# Nanobody variants against MutS

Our target is the DNA mismatch repair protein MutS from Clostridia.

Target sequence, possibly a single domain: MPYSVTIDLHGQTVESAGQLLTQRLKQLSDEVREVTVLHGFHGGTALRDMVRRYKNPRIERKILGLNQGETIFVIIPKSKKKGEM

Starting nanobody, numbered sequentially along the chain: QVQLVESGGGLVQPGGSLRLSCAASGFTFSSYYMNWVRQPPGKGLEWVSDISPRGGRTTYADSVEGRFTIIRDNDKKMVYLQMTSLKTEDTAVYYCARGSLDRDGGDELVEIDYEGQGTQVTVSS

Co-folded model of the target and the binder:
């Protein structure tokens, strides 16, 4: 079932924003293909610059330039197997 | 001198279909990702789909996966968006945008720009 995912980094430090991205990308459902990352631009570019440098194996590519306060992560779908917890 | 001219929008009922077209000129078309983006009423731009320079990879926003198909014709310098099973939330101005690829430490960074007027799609009962 497709759905949009947005991760809002407002109010985070650069370090805490990176940790939040990693946590949220681990929690994505297997079908997610895109994540919108809100990082702003009015209070400086530190979060934007961190998002542009951020590395995660789930990211196929990043789309820049659409909206000033946002970056899009195109996501490699996670392989899913039936599992028991 | 880059030009991207969108067309094919219109008024359709939910469940309907449309095919959008984008005519490109003023750049080496086959060297760029091409994208569709959209702006719903009162909202910011949403990325919809992209297609790699040679057409070998396509990717879709989760909200349109399975319903929309992006197609490019490098000989004619055209990109299309075939839309089916349209929903009221697909109502937006649709823009064609080129994407400049840059690699940074193994990441693909695609900077997009759009320059056209867009084409209005309205899905309403």
């Amino acid at each position: 079932m497709p759905y949009s995912v947005t991760i809002d980094l407002h109010g985070q430090t650069v370090e805490s924003a990176g940790q939040l991205l990693t946590q949220r990308l681990k929690q994505l459902s297997d079908e997610v293909r895109e994540v919108t990352v809100l990082h702003g631009f009015h209070g400086g570019t530190a979060l934007r610059d961190m998002v542009r440098r951020y590395k995660n194996p789930r990211i196929e590519r990043k789309i820049l330039g659409l909206n000033q306060g946002e970056t899009i992560f195109v996501i490699i779908p996670k392989s899913k197997k039936k599992g028991e917890m | 001198q880059v030009q991207l001219v969108e067309s094919g929008g219109g008024l359709v009922q939910p469940g309907g279909s449309l095919r959008l077209s984008c005519a490109a000129s003023g750049f080496t078309f086959s060297s760029y990702y091409m994208n569709w983006v959209r702006q719903p009423p009162g909202k910011g731009l949403e990325w919809v789909s992209d297609i790699s320079p040679r057409g070998g990879r396509t990717t879709y926003a989760d909200s349109v996966e399975g319903r929309f198909t992006i197609i490019r014709d490098n000989d004619k310098k055209m990109v299309y968006l075939q839309m089916t099973s349209l929903k009221t939330e697909d109502t937006a101005v649709y823009y064609c945008a080129r994407g400049s690829l840059d690699r940074d430490g193994g990441d693909e960074l695609v900077e997009i720009d759009y320059e056209g007027q867009g084409t209005q799609v309205t899905v309403s009962s």

Every structure and binding outcome we discuss comes from prediction, and none has been measured.

## Step 1: Binder position 50

We begin with serine in place of the binder's Asp50, and predicted binding is reduced. Asp50 forms a salt bridge with the target's Arg61. The variant cannot be placed reliably on the target, but a short, neutral serine presumably fails to replace that charge pairing. The starting nanobody remains our working design.

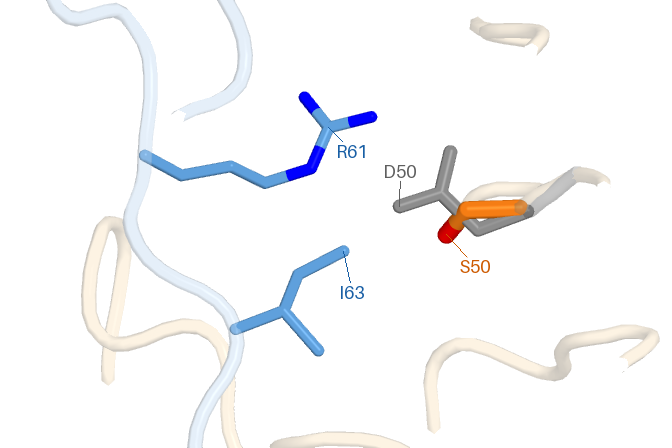
Serine (orange) in place of the binder's Asp50 (gray), overlaid on the earlier pose, with target Arg61 and Ile63 (blue). Dashes in these pictures mark polar contacts in a single prediction; the discussion ignores those that don't recur across predictions.

## Step 2: Binder positions 59 and 112

Now take aspartate in place of Thr59 together with methionine in place of Ile112. The pair is computed to be strongly unfavorable. The binder's Thr59 hydrogen-bonds to target Arg61 and rests against Val74, while its Ile112 lies against target Ile63 and Leu66. We get no dependable model of the new complex, and cannot divide the blame between the substitutions.

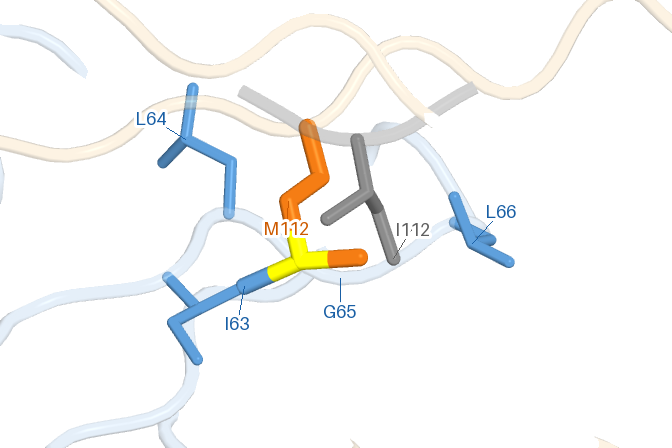
Methionine in place of the binder's Ile112, with target Ile63, Leu64, Gly65 and Leu66.

## Step 3: Binder position 50

Proline in place of Asp50 is predicted to destabilize the complex greatly. Like serine, it removes the charge that pairs with target Arg61, and no clear binding mode emerges. Why might it cost more? Proline also constrains the backbone and lacks an amide hydrogen, so it may distort this part of the nanobody.

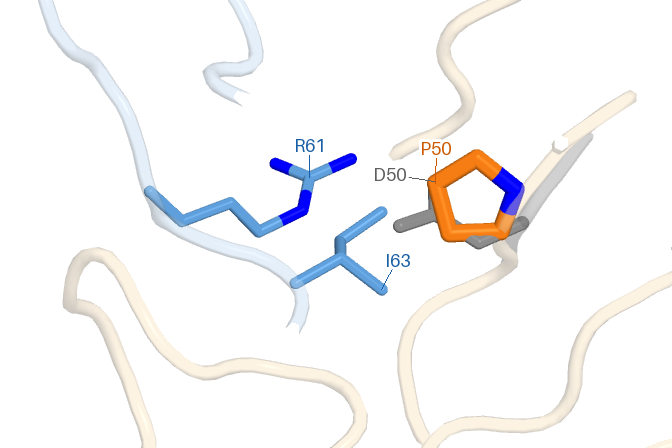
Proline in place of the binder's Asp50, overlaid on the earlier pose beside target Arg61 and Ile63.

## Step 4: Binder positions 59 and 109

With aspartate in place of Thr59 and glutamine in place of Leu109, predicted binding is sharply reduced. The binder's Leu109 leans on target Lys62, whose long hydrocarbon stem can suit a nonpolar neighbor. The variant's contacts are uncertain. Aspartate at 59 is shared with step 2, which makes it a suspect, but neither step isolates it.

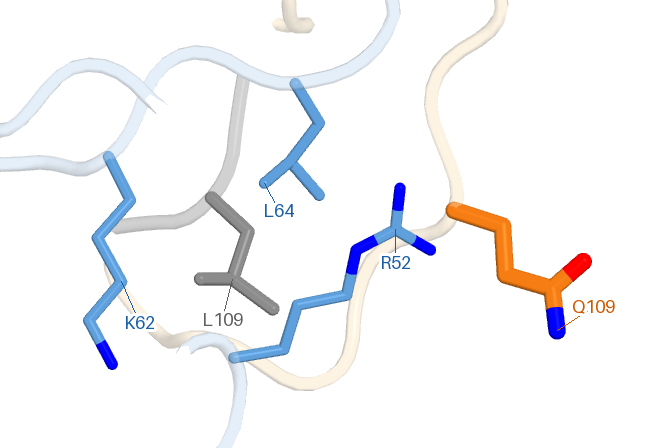
Glutamine in place of the binder's Leu109, overlaid on the earlier pose near target Arg52, Lys62 and Leu64.

## Step 5: Binder position 112

Phenylalanine in place of Ile112 is computed to be highly unfavorable. The isoleucine fits against target Ile63 and Leu66 while its backbone hydrogen-bonds to that of target Leu64. Phenylalanine is also hydrophobic, yet yields no convincing complex. We might infer that shape matters here, and that a broad ring fits poorly.

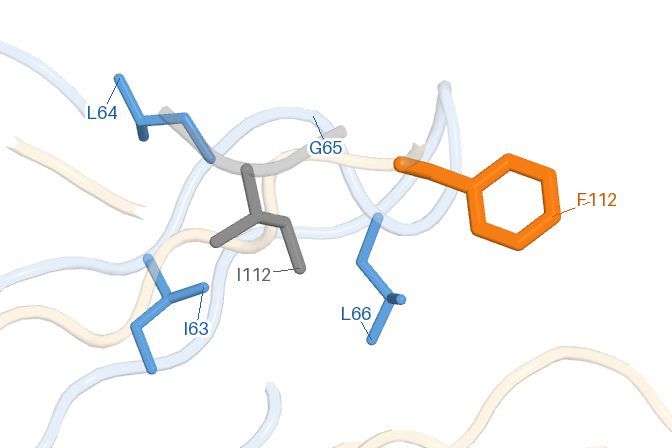
Phenylalanine in place of the binder's Ile112, superimposed on the earlier pose with target Ile63 through Leu66.

## Step 6: Binder position 108

Next comes glutamine in place of Glu108, and predicted binding is reduced. The glutamate lies along target Arg61 and makes a main-chain hydrogen bond with target Lys62. We have no trustworthy geometry for the variant. Because glutamine keeps the length and drops the charge, lost attraction to the arginine is a reasonable explanation.

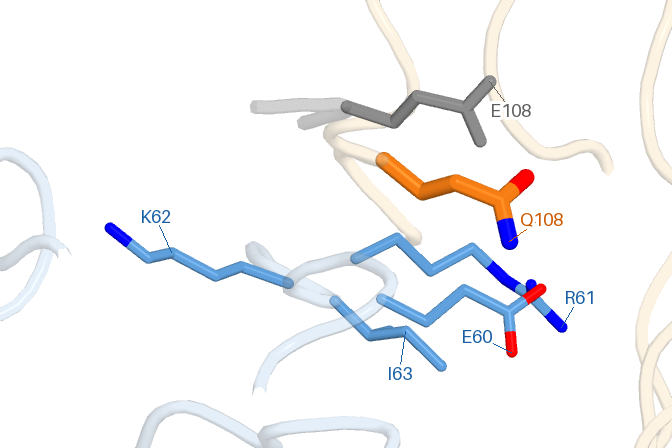
Glutamine in place of the binder's Glu108, overlaid on the earlier pose with target Glu60 through Ile63.

## Step 7: Binder positions 57 and 110

Histidine in place of Arg57, combined with glutamine in place of Val110, is predicted to destabilize the complex severely. The binder's Arg57 forms a salt bridge with target Glu60, although it also sits near the like charge of target Arg61. Its Val110 pairs backbone to backbone with target Lys62 and Leu64. Either substitution could be responsible, and the model is too uncertain to tell us.

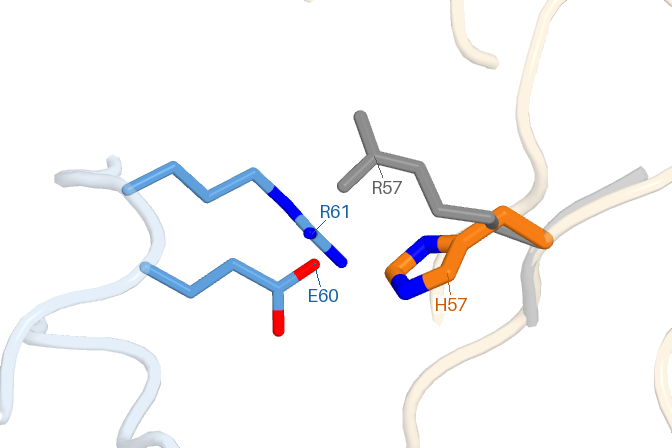
Histidine in place of the binder's Arg57, overlaid on the earlier pose beside target Glu60 and Arg61.

## Step 8: Binder position 111

When we put asparagine in place of Glu111, predicted binding is greatly reduced. The glutamate rests against target Leu64, and the variant has no well-defined position on the target. Perhaps asparagine, with its polar amide close to the backbone, offers that leucine too little nonpolar surface.

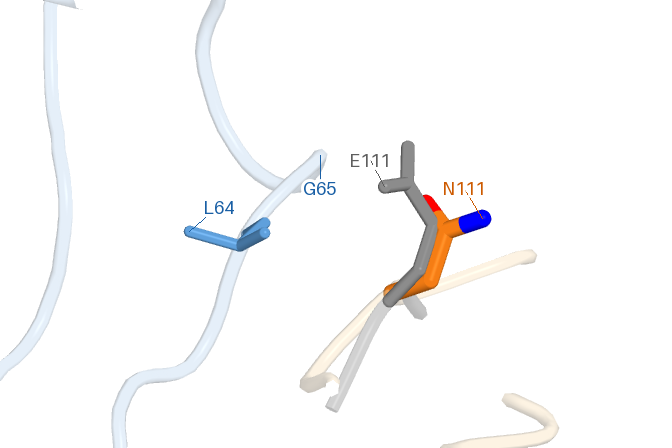
Asparagine in place of the binder's Glu111, superimposed on the earlier pose with target Leu64 and Gly65.

## Step 9: Binder position 108

Aspartate in place of Glu108 is computed to be unfavorable. This time the charge stays, but the side chain that ran along target Arg61 is a carbon shorter. The new contacts cannot be assigned reliably. Taken with glutamine, the result suggests that this position needs both charge and reach.

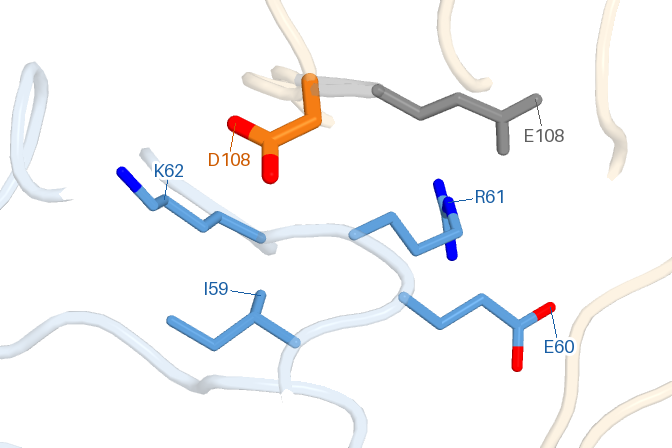
Aspartate in place of the binder's Glu108, with target Ile59, Glu60, Arg61 and Lys62.

## Step 10: Binder position 109

Lysine in place of Leu109 is predicted to destabilize the complex markedly. A nonpolar neighbor of target Lys62 becomes positively charged, so repulsion and poorer packing are both plausible, though we lack a reliable structure to check. Our working design is still the starting sequence.

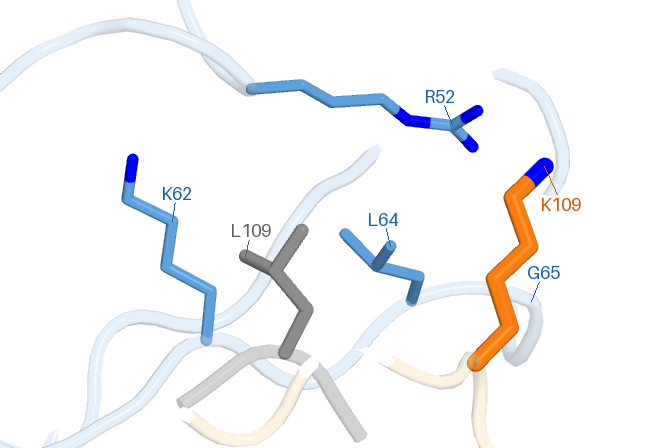
Lysine in place of the binder's Leu109, overlaid on the earlier pose near target Arg52, Lys62 and Leu64.

## Step 11: Binder position 111

With threonine in place of Glu111, predicted binding is improved. Glutamate sits against target Leu64, whereas threonine only grazes it, so the contacts do not explain the gain. One possibility is that threonine, branched at its beta carbon, favors the extended backbone its neighbors use to pair with the target strand. Asparagine has no such preference, which would fit step 8. Thr111 enters the working design.

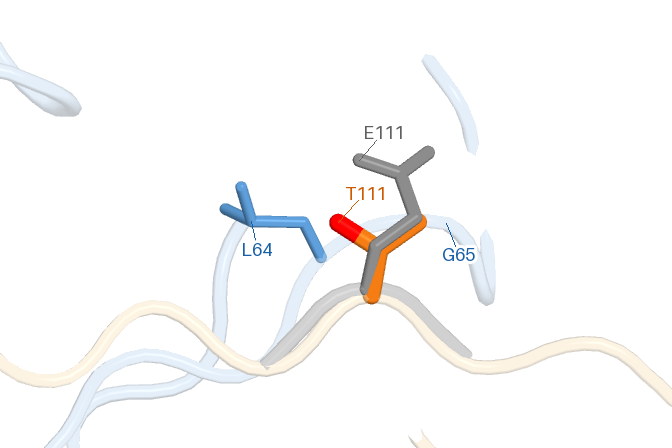
Threonine in place of the binder's Glu111, with target Leu64 and Gly65.

## Step 12: Binder position 59

On that background, glutamine in place of Thr59 is computed to be strongly unfavorable. Threonine serves target Arg61 and Val74 at once, offering a hydroxyl and a methyl group on a compact frame. Glutamine can also hydrogen-bond, but may be too long to do both jobs. Its actual placement is unresolved.

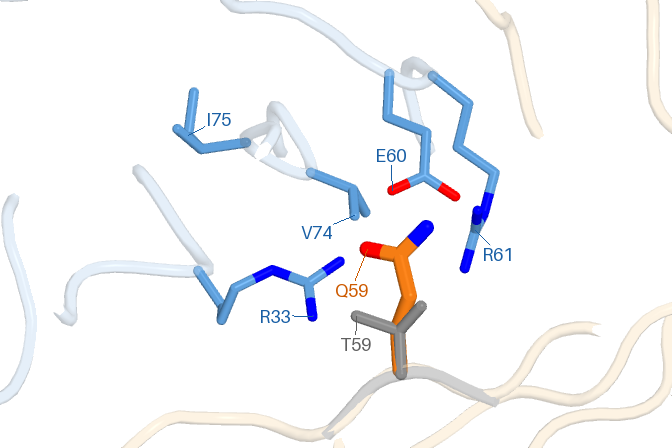
Glutamine in place of the binder's Thr59, overlaid on the earlier pose near target Arg33, Glu60, Arg61 and Val74.

## Step 13: Binder positions 33 and 110

Here we have leucine in place of Tyr33 and glutamate in place of Val110. Predicted binding is reduced. The tyrosine lies against target Arg61, while leucine finds no lasting contact. The binder's Glu110 keeps the backbone pairing, touches target Arg61 and Ile63, and adds a salt bridge to that arginine. Losing the tyrosine may outweigh these gains, or the glutamate may carry its own cost. We keep neither substitution.

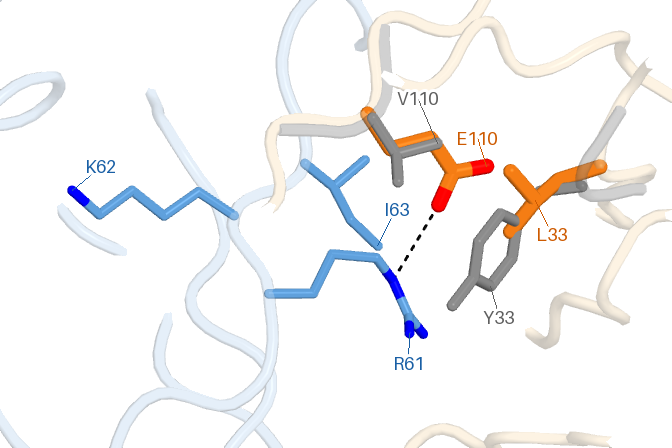
Glutamate in place of the binder's Val110 and leucine in place of its Tyr33, with target Arg61, Lys62 and Ile63.

## Step 14: Binder position 59

Tryptophan in place of Thr59 is predicted to destabilize the complex greatly. No credible bound arrangement emerges, but the large ring probably cannot fit where threonine meets target Arg61 and Val74. Alongside glutamine, this points to a site with little room to spare.

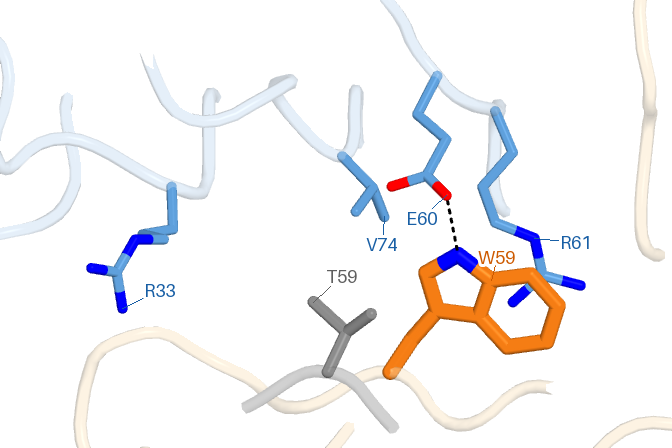
Tryptophan in place of the binder's Thr59, with target Arg33, Glu60, Arg61 and Val74.

## Step 15: Binder position 109

Isoleucine in place of Leu109 is computed to be favorable. The side chain's contact shifts from target Lys62 to Leu64. Elsewhere, the binder's Asp62 loses its contact with target Tyr3 and its backbone hydrogen bond to target Glu34. Unlike glutamine or lysine, isoleucine keeps this position hydrophobic, and its beta branching may suit the strand pairing well enough to offset those losses. Ile109 joins Thr111 in the working design.

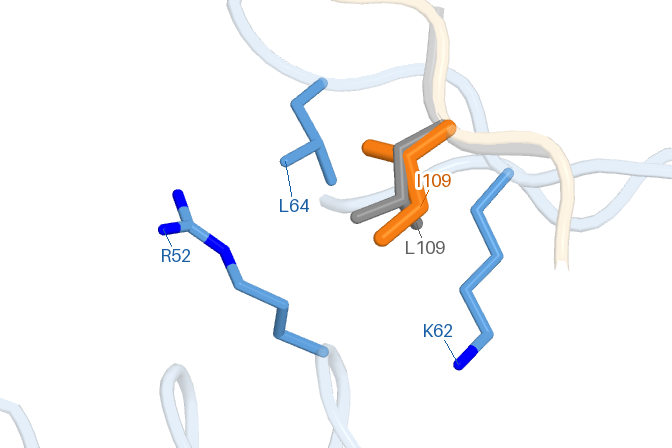
Isoleucine in place of the binder's Leu109, with target Arg52, Lys62 and Leu64.

## Step 16: Binder position 110

With tryptophan in place of Val110, predicted binding is sharply reduced. The backbone hydrogen bonds to target Lys62 and Leu64 survive, and the binder's Ile109 even gains contact with target Arg52 and Lys62. Meanwhile, its Gly105 loses a backbone hydrogen bond to target Lys55. These changes hardly explain so large a penalty, though the bulky ring may strain the loop.

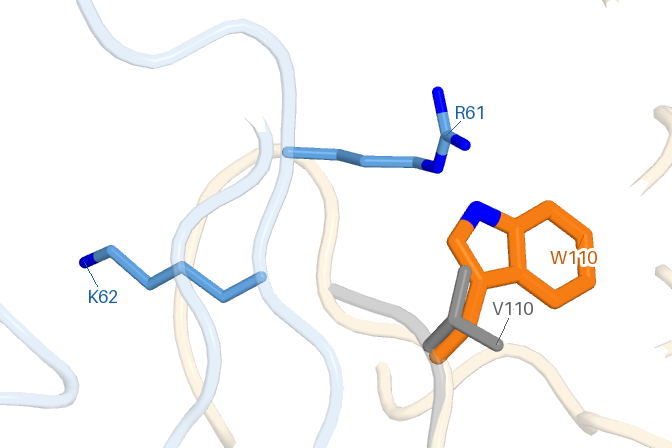
Tryptophan in place of the binder's Val110, with target Arg61 and Lys62.

## Step 17: Binder position 112

Lysine in place of Ile112 is computed to be highly unfavorable. The variant finds no settled position on the target. Isoleucine's nonpolar partners, target Ile63 and Leu66, would presumably do little to compensate a charge brought between them.

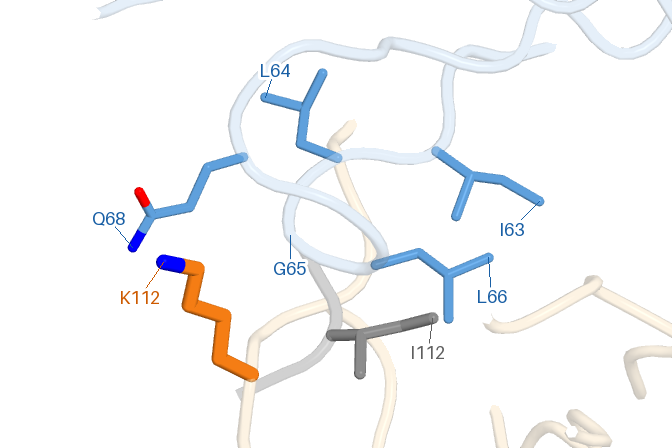
Lysine in place of the binder's Ile112, overlaid on the earlier pose with target Ile63 through Leu66 and Gln68.

## Step 18: Binder position 107

Glycine in place of Asp107 leaves predicted binding essentially unchanged. In the working design, the aspartate forms salt bridges with target Lys55 and Lys62. Glycine makes no persistent contact, and the binder's Gly105 loses its hydrogen bond to target Lys55. However, target Arg52 gains a salt bridge with the binder's Asp102 and a contact with its Ile109, which may compensate. The working design stays as it is.

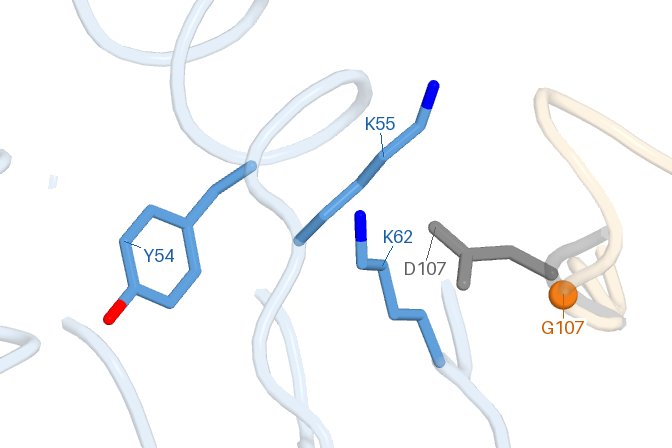
Glycine in place of the binder's Asp107, with target Tyr54, Lys55 and Lys62.

## Step 19: Binder positions 54 and 107

Lysine in place of Arg54, together with threonine in place of Asp107, is predicted to stabilize the complex. Neither residue at binder position 54 holds a steady contact with the target. Threonine gives up the aspartate's salt bridges, instead hydrogen-bonding to the backbone of target Ile59 and resting against target Arg61.

Other contacts shift too. The binder's Tyr33 gains a hydrogen bond to target Arg61, its Asp104 forms a salt bridge with target Lys55, and its Glu108 pairs with the backbone of target Glu60. Its Gly105 lets go of target Lys55. The longer backbone pairing may explain the gain, but neither substitution is tested alone. We carry both forward.

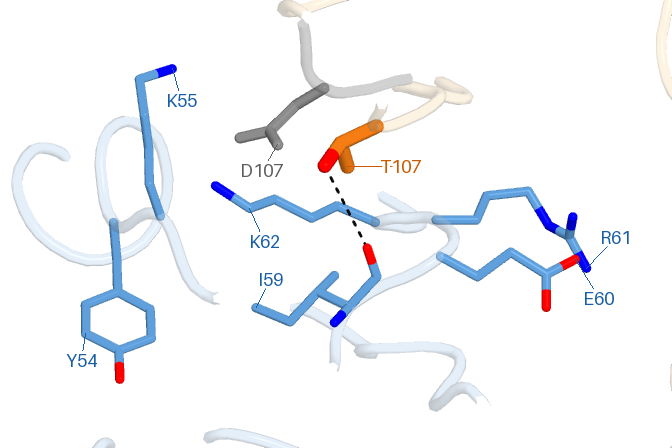
Threonine in place of the binder's Asp107, with target Tyr54, Lys55 and Ile59 through Lys62.

## What this target wants from a binder

The best design of the series carries Lys54, Thr107, Ile109 and Thr111. Its predicted binding is greatly improved over the start, and its interface is modelled with confidence.

Final sequence: QVQLVESGGGLVQPGGSLRLSCAASGFTFSSYYMNWVRQPPGKGLEWVSDISPKGGRTTYADSVEGRFTIIRDNDKKMVYLQMTSLKTEDTAVYYCARGSLDRDGGTEIVTIDYEGQGTQVTVSS

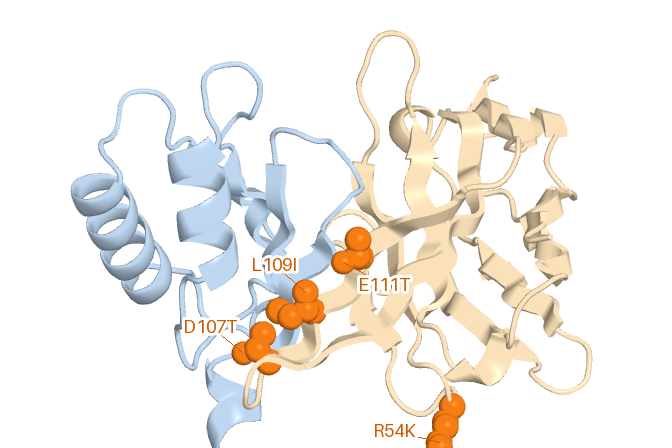
The whole final complex, with the target pale blue, the binder pale orange and the side chains that differ from the start as orange spheres.

So what do the predictions favor? First, they favor a binder segment that pairs with the target strand from Glu60 to Leu64, through the backbone of binder residues 108, 110 and 112. Beta-branched side chains do well along it: Ile109 against target Lys62 and Leu64, Val110 against Arg61, Thr111 against Leu64, and Ile112 against Ile63 and Leu66.

Second, they favor surrounding target Arg61. The binder supplies negative charge from Asp50 and the long Glu108, an aromatic ring and hydroxyl from Tyr33, and a compact hydrogen-bonding side chain at Thr59. Nearby, its Arg57 pairs with target Glu60 and its Asp104 with target Lys55, while position 107 need not be charged.

Third, the favored model covers nonpolar surface, with the binder's Val37 and Leu45 on target Leu66 and its Trp47 on target Ile63 and Ile72. These positions are never varied, so their role rests on the modelled contacts alone.

Finally, the predictions argue against removing the binder's charge at 50 or 108, shortening 108, enlarging 59, placing asparagine at 111, putting lysine at 109 or 112, or adding a bulky ring at 110 or 112. On this surface, they appear to reward a close fit along the strand more reliably than an extra salt bridge.